Client: The target is a bacterial archease domain-containing protein: MTRFRKPYRLITHTADLGMEVRGMNLPDLFAQAGWSFFDIMMEARRIDLRQERPIAVKAPDREALLVAWLGELLYLFESRQLVFGMFTIQSLTSHTIQALGRGELFDSEKHGLKLAVKAVTYHQLRIWQEKGIWKARVIFDL

The starting nanobody, numbered sequentially along its chain, is: EVQLVESGGGLVQAGGSLRLSCVASGIDLGILGMAWYRQPPGNERDWVATIIRKRINYADSVKGRFTVSRDNAKNTLYLQMNSLEPEDTATYYCWDIINQIWGQGTLVTVSS

In silico complex, binder last:
């Protein structure tokens, strides 16, 4: 059985489900978090990179920025049917992110909605470094 | 140590039914997220269904024909497959989403 290496693992806490995601640096962490977010909900490997969309988000600090980033991706999925298979982070500060998302329109037969996320929460939200690797913990409302 | 064992596969005629079982040891199925996947001959593993807590989602191709359930007393996850079609022929796997552990699979063959 071939095993793919993913940048995240699922975590549980009481009634909540979340992820711990990793990246080589902060921009990579946000890109991997975006990819992992879609992979939790669907088969992200089946998302074709047919179109490109700019995505810009602001927040008061880095942790809030991660929630706002994933919240914007959730919004684009819910409102525009857009799903993304790759992100290029153009700029990232402690308060802003500018990125290009590449993906396509959601197709339930192609992608499969494995899990619906209702909201990205601030519960136990954390970004940290561990042995030179950046990590984040994010809890979802289902 | 977490271990998953599928059973209940076999040969069935189109339109028929089968119930697959996935018996878990080392985990409590009532808390964890589980999934069913299938691998048609010569193809990639396809998602079939997910159960996380009380929420169940099905792939479009099986919706209305397949039903996931579980028996916490037996620590067993079930996949009831009705109105089977030849396209359902595959090795079926259960998967522990949190621990990322696969079972060994059980073969279902649907003849026309």
């Amino acid at each position: 059985m071939t095993r793919f290496r993913k940048p995240y693992r699922l975590i549980t806490h009481t009634a909540d489900l979340g992820m711990e995601v990793r990246g080589m640096n902060l921009p990579d962490l946000f890109a991997q978090a975006g990819w992992s977010f879609f992979d939790i909900m669907m088969e992200a490997r089946r998302i074709d990179l047919r179109q490109e969309r700019p995505i810009a988000v602001k927040a008061p600090d880095r942790e809030a920025l991660l929630v706002a980033w994933l919240g914007e991706l959730l919004y684009l999925f819910e409102s525009r049917q857009l799903v993304f298979g790759m992100f290029t982070i153009q700029s990232l500060t402690s308060h802003t992110i500018q990125a290009l998302g590449r993906g396509e329109l959601f197709d339930s037969e192609k992608h499969g909605l494995k899990l619906a996320v209702k909201a990205v929460t601030y519960h136990q939200l954390r970004i940290w470094q561990e042995k030179g690797i950046w990590k984040a913990r994010v809890i979802f409302d289902l | 140590e977490v271990q998953l064992v599928e059973s209940g596969g076999g040969l069935v005629q189109a339109g028929g039914s089968l119930r697959l079982s996935c018996v878990a040891s080392g985990i409590d199925l009532g808390i964890l997220g589980m999934a069913w996947y299938r691998q048609p001959p010569g193809n990639e593993r396809d998602w079939v269904a997910t159960i996380i807590r009380k929420r169940i989602n099905y792939a479009d191709s099986v919706k209305g024909r397949f039903t996931v359930s579980r028996d916490n007393a037996k620590n067993t996850l079930y996949l009831q497959m009705n109105s089977l079609e030849p396209e359902d022929t595959a090795t079926y796997y259960c998967w522990d989403i949190i621990n990322q552990i696969w079972g060994q699979g059980t073969l279902v063959t649907v003849s026309s």

Consultant: Every structure and effect here comes from a computer model's assessment of the interface, not from measurement.

Client: The first candidate is R53→H in the binder's CDR2. The arginine hydrogen-bonds to the backbone of target T14 and rests against A15. What happens?

Consultant: It ranks higher and becomes the template, the design that further substitutions build on. Histidine makes the same contacts, so they don't explain the gain.

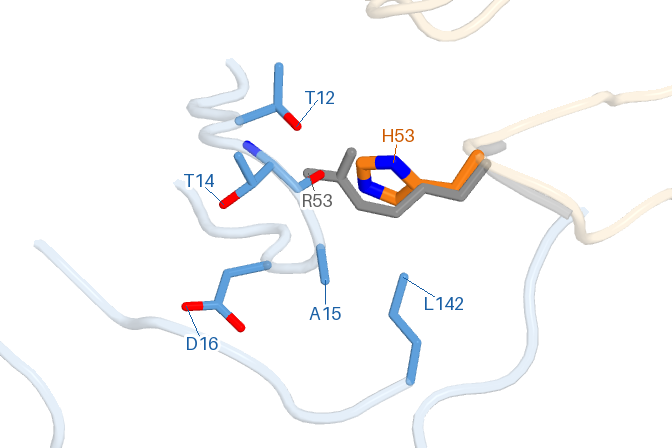
R53→H, with the old side chain gray, the new one orange, and target residues including T14 and A15 blue. These views use one predicted model apiece and draw its polar contacts as dashes; the text follows the consensus of the predictions, so the two can differ.

Client: What about G33→Y in CDR1 with I52→V in CDR2? The glycine has no steady contact, and the isoleucine touches target L115.

Consultant: The pair is expected to help, and both are kept. V52 still meets L115, while Y33 lies against target T12 and L17 and hydrogen-bonds to the backbone of T14 and D16. Binder W47 loses contact with target E43. Tyrosine plausibly fills vacant space, though neither substitution is tested alone.

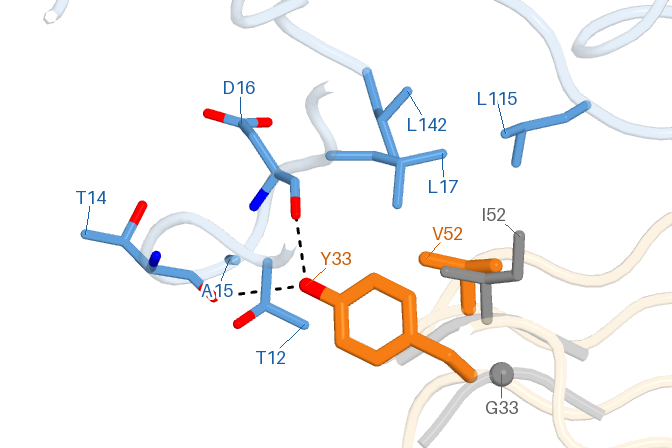
G33→Y and I52→V with target T12, T14, D16, L17 and L115.

Client: In CDR3, I98 sits against target L10 and T12. How does I98→E fare?

Consultant: It scores far below the template, and the binder cannot be placed reliably. A charged carboxylate probably suits this partly nonpolar strand much less than isoleucine does.

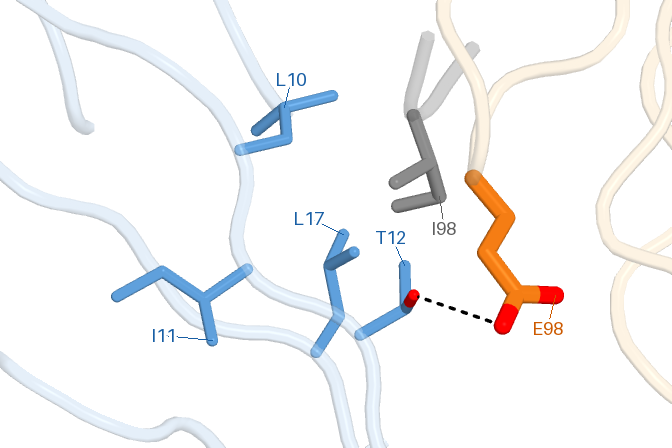
I98→E beside target L10, I11 and T12.

Client: Suppose Y33→R is paired with N57→D. Y33 touches target T12, T14, D16 and L17, while N57 in CDR2 contacts target K114 and bonds to its backbone.

Consultant: That ranks far lower, with no dependable model of the complex. Losing the tyrosine's fit could be responsible, as could the new charge at 57, or both.

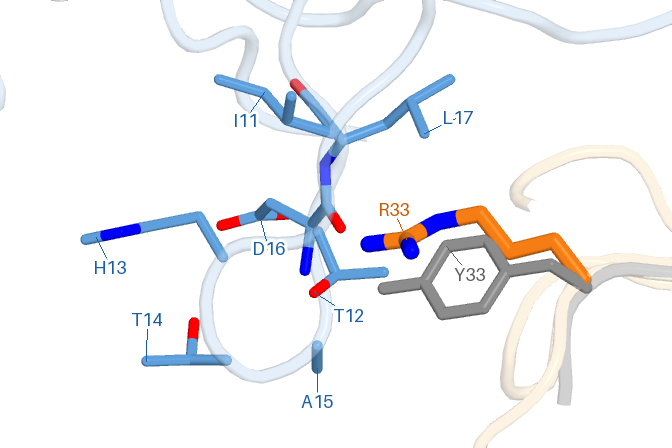
Y33→R laid onto the earlier design's pose, near target T12, T14, D16 and L17.

Client: T50 in CDR2 hydrogen-bonds to the backbone of target K114. What does T50→R do?

Consultant: It is expected to hurt greatly, and the binder's position becomes uncertain. Arginine may be too long for a spot where a small hydroxyl group reaches the target's main chain.

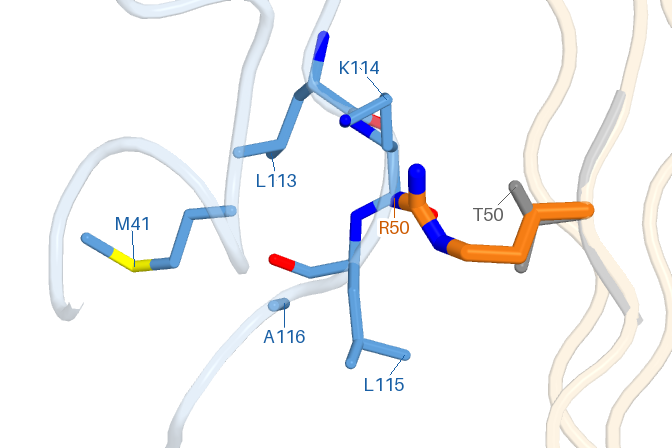
T50→R overlaid on the earlier design's pose, with target L113, K114 and L115.

Client: And H53→L, replacing the histidine that bonds to target T14's backbone and touches A15?

Consultant: It ranks about level with the template, which keeps H53. Leucine holds the A15 contact without the hydrogen bond, suggesting that this bond is dispensable or that nonpolar contact makes up for it.

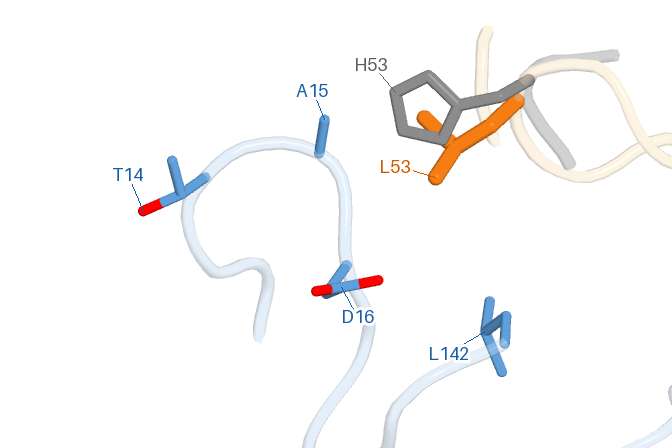
H53→L next to target T14 and A15.

Client: N57→Q lengthens the amide that touches target K114 and bonds to its backbone. How does that compare?

Consultant: It scores far below the template, and no clear binding arrangement emerges. Since the chemical group is unchanged, the extra carbon probably puts it out of position.

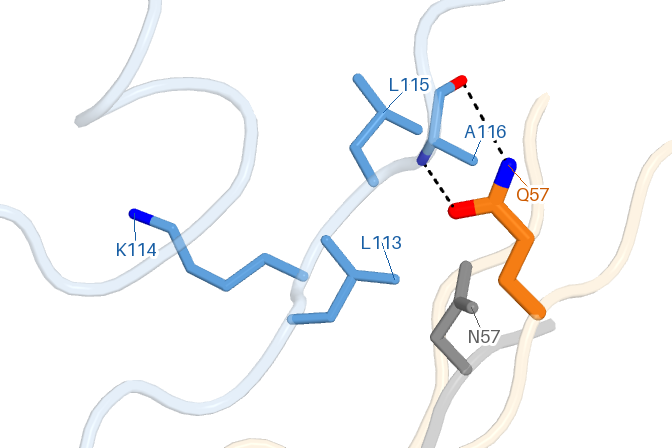
N57→Q near target L113, K114 and L115.

Client: Next is H53→F with R55→D, both in CDR2. H53 meets target T14 and A15, while R55 lies against target L142 and bonds to its backbone.

Consultant: Together they rank far lower, leaving no trustworthy contacts to read. L142 ends the target chain shown, so its carboxylate may welcome arginine and repel aspartate. Phenylalanine's bulk could also contribute.

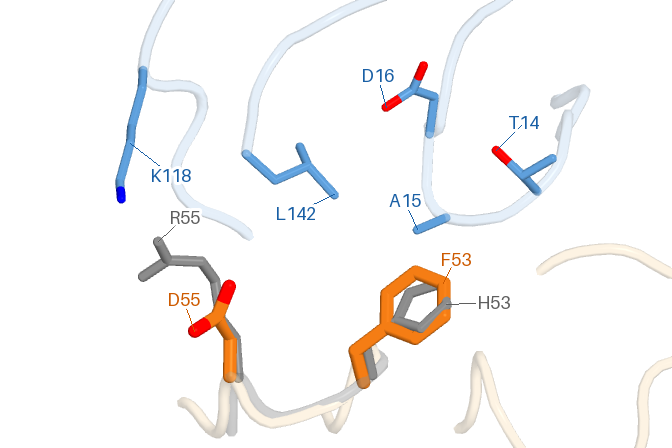
H53→F and R55→D with target T14, A15 and L142.

Client: What about Y33→K alone? The tyrosine covers target T12 and L17 and bonds to the backbone at T14 and D16.

Consultant: This substitution is expected to hurt badly. Lysine finds backbone hydrogen bonds at target H13 and T14 but loses the packing against T12 and L17. Polar bonds alone apparently cannot replace the ring.

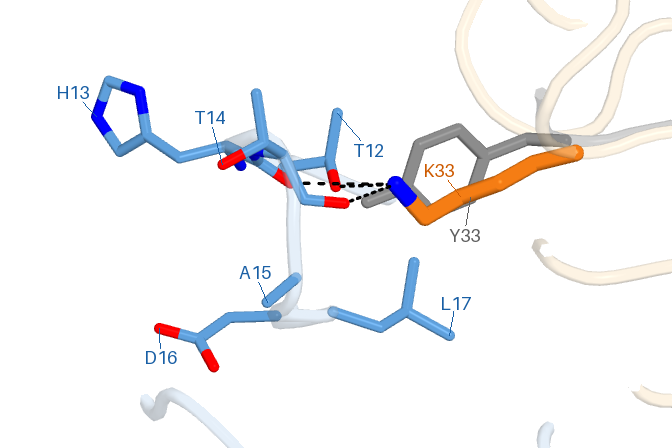
Y33→K among target T12, H13, T14 and L17.

Client: And Y33→W with N57→R, replacing that same tyrosine and the asparagine on target K114?

Consultant: The candidate ranks lower. W33 touches target T12, D16, L17 and L142, and R57 lies along L113 and K114, but both positions lose their backbone hydrogen bonds. Broader packing seems not to compensate, though the cost can't be assigned to either substitution.

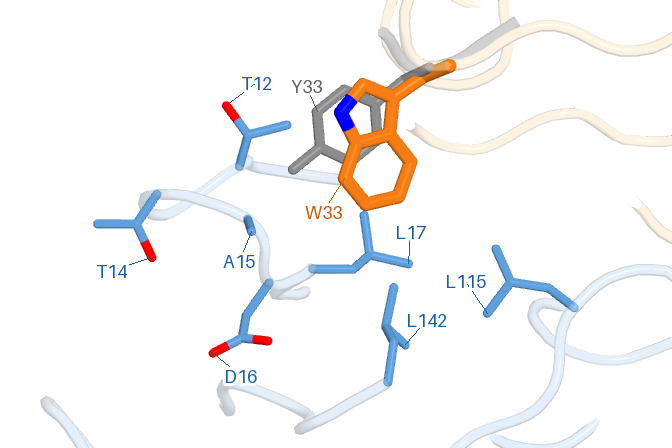
Y33→W with target T12, D16, L17 and L142.

Client: Y33→M puts a flexible, nonpolar chain where tyrosine meets target T12, T14, D16 and L17. What follows?

Consultant: It scores below the template. Methionine retains only L17, although binder W47 regains target E43. Tyrosine's advantage is likely that it supplies packing and hydrogen bonding together.

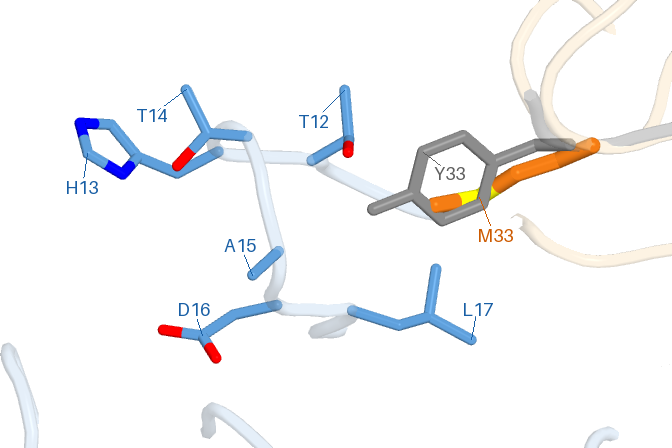
Y33→M beside target T12, T14, D16 and L17.

Client: Q100 in CDR3 has no steady partner on the target. What does Q100→E do?

Consultant: It is expected to help, and E100 joins the template. Glutamate only grazes target Y8, which hardly explains the gain. Longer-range attraction to the target's positively charged K6 and R9 is a possible reason.

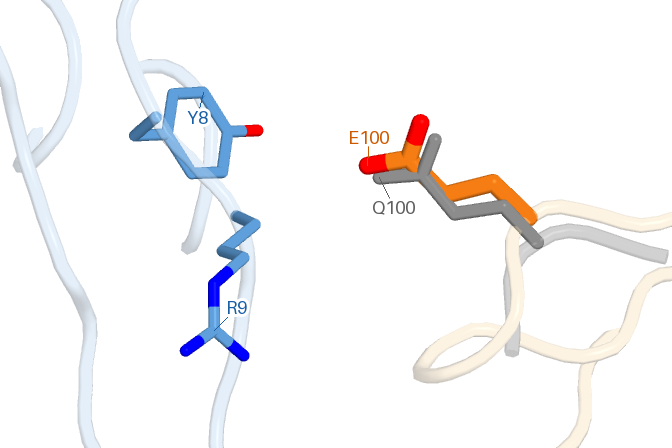
Q100→E near target Y8 and R9.

Client: Also in CDR3, I97 now just brushes target L10. How about I97→L?

Consultant: That scores above the template and is carried forward. L97 settles against L10, and binder I98 gains contact with target I11. Moving the side chain's branch farther out probably lets the loop fit the strand more closely.

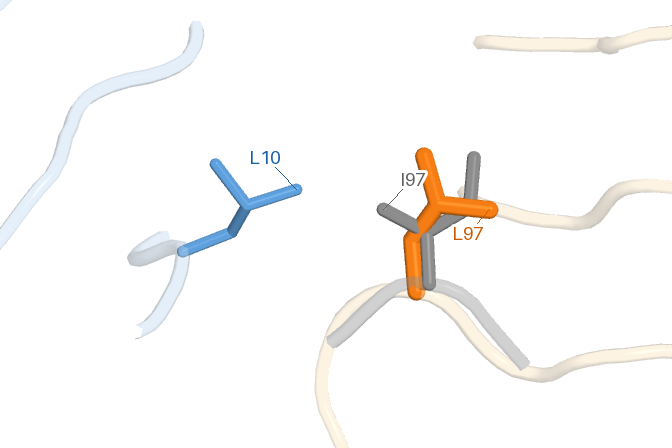
I97→L beside target L10.

Client: Then comes L97→I with E100→N. The leucine rests on target L10, and the glutamate skims K6, Y8 and R9.

Consultant: This pair ranks far lower. I97 makes only glancing contact with L10 and N100 has no steady partner, although binder Y37 gains a hydrogen bond to target E43. Looser packing and the lost charge may both matter.

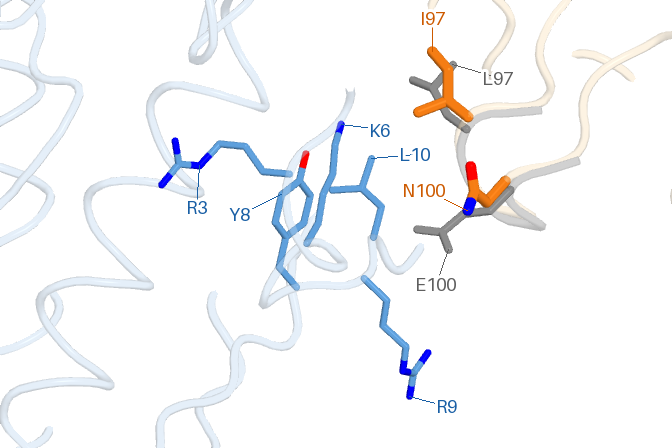
L97→I and E100→N with target K6, Y8, R9 and L10.

Client: How does T50→R fare on the current template, where threonine still bonds to target K114's backbone?

Consultant: Again it scores far below, without a reliable placement. The CDR3 substitutions presumably do nothing to make room for arginine here.

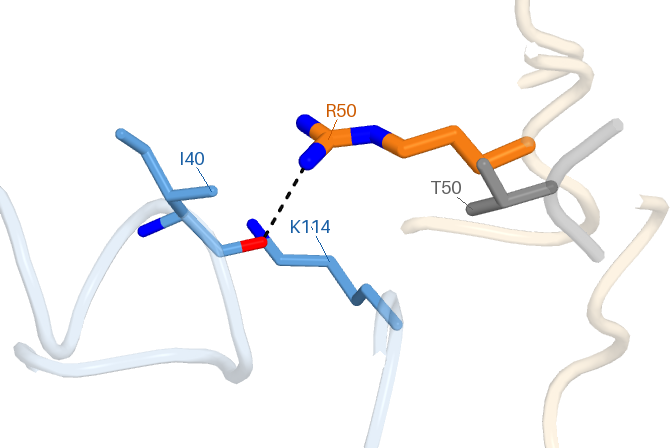
T50→R near target I40 and K114.

Client: And T50→D, at that same contact with target K114?

Consultant: It is expected to hurt severely, and the predicted complex is again uncertain. Aspartate is short, so length cannot be the whole story. The site may reject charge or need threonine's hydroxyl as a hydrogen-bond donor.

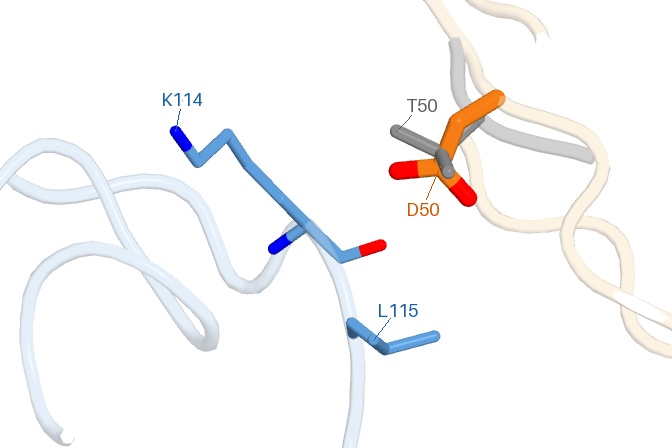
T50→D laid onto the earlier design's pose, beside target K114 and L115.

Client: In this template, N57 simply leans on target K114. What about N57→D alone?

Consultant: It ranks far lower. Aspartate still touches K114, so the contacts don't account for the drop. A neighboring lysine evidently does not guarantee that an acid is favored.

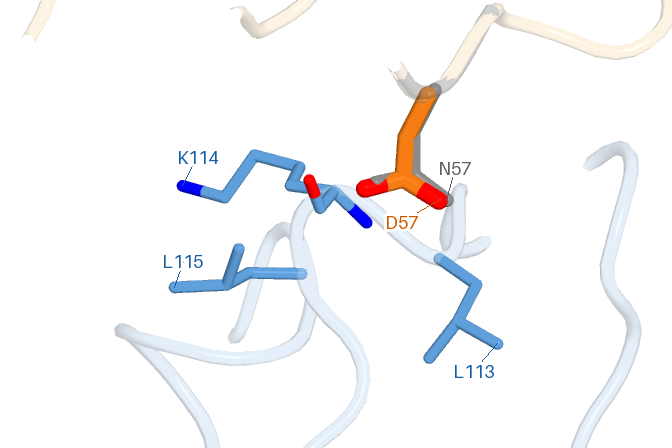
N57→D with target L113, K114 and L115.

Client: What of H53→I with E100→Q? H53 bonds to target T14's backbone and touches A15, while E100 lightly contacts K6, Y8 and R9.

Consultant: The candidate scores below the template. I53 keeps A15 but loses the hydrogen bond, and Q100 brushes target Y8, R9 and L10. Given the earlier gain from glutamate and the tolerance of leucine at 53, the lost charge is a plausible cause, but isoleucine may share the blame.

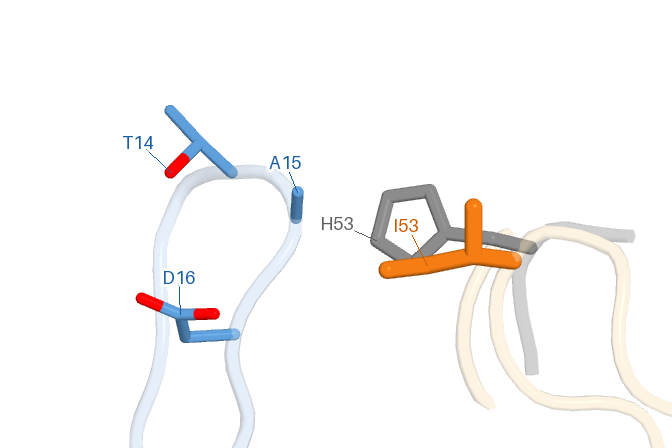
H53→I beside target T14, A15 and D16.

Client: Which design comes out best overall?

Consultant: The one carrying G33→Y, I52→V, R53→H, I97→L and Q100→E. It ranks far higher than the start, with a confidently predicted interface: EVQLVESGGGLVQAGGSLRLSCVASGIDLGILYMAWYRQPPGNERDWVATIVHKRINYADSVKGRFTVSRDNAKNTLYLQMNSLEPEDTATYYCWDLINEIWGQGTLVTVSS

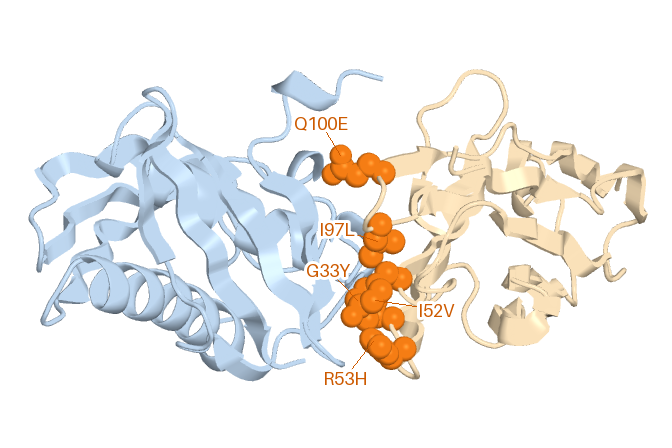
The whole final complex, with the target pale blue, the binder pale orange, and side chains that differ from the start as orange spheres.

Client: So what does this target want from a binder?

Consultant: The predictions favor close nonpolar packing combined with hydrogen bonds to the target's backbone. Tyrosine at binder position 33 offers both, across target T12, T14, D16 and L17. In CDR3, they favor leucine at 97 and isoleucine at 98 against the target strand from L10 to T12, with glutamate at 100 near K6 and R9.

In CDR2, small, neutral, polar T50 and N57 suit the loop around target K114, while V52 covers L115. Position 53 accepts histidine or leucine against target A15. R55 on target L142 looks worth keeping, though it is never changed alone.

The framework contributes too, but no candidate tests it. Binder E44 and D46 form salt bridges with target R45 and R46, binder W47 lies on target G112 through K114, and binder D60 bonds to target S108 and E109.

The predictions argue against arginine or aspartate at 50, glutamine or aspartate at 57, glutamate at 98, and replacements at 33 that provide only packing or only hydrogen bonds.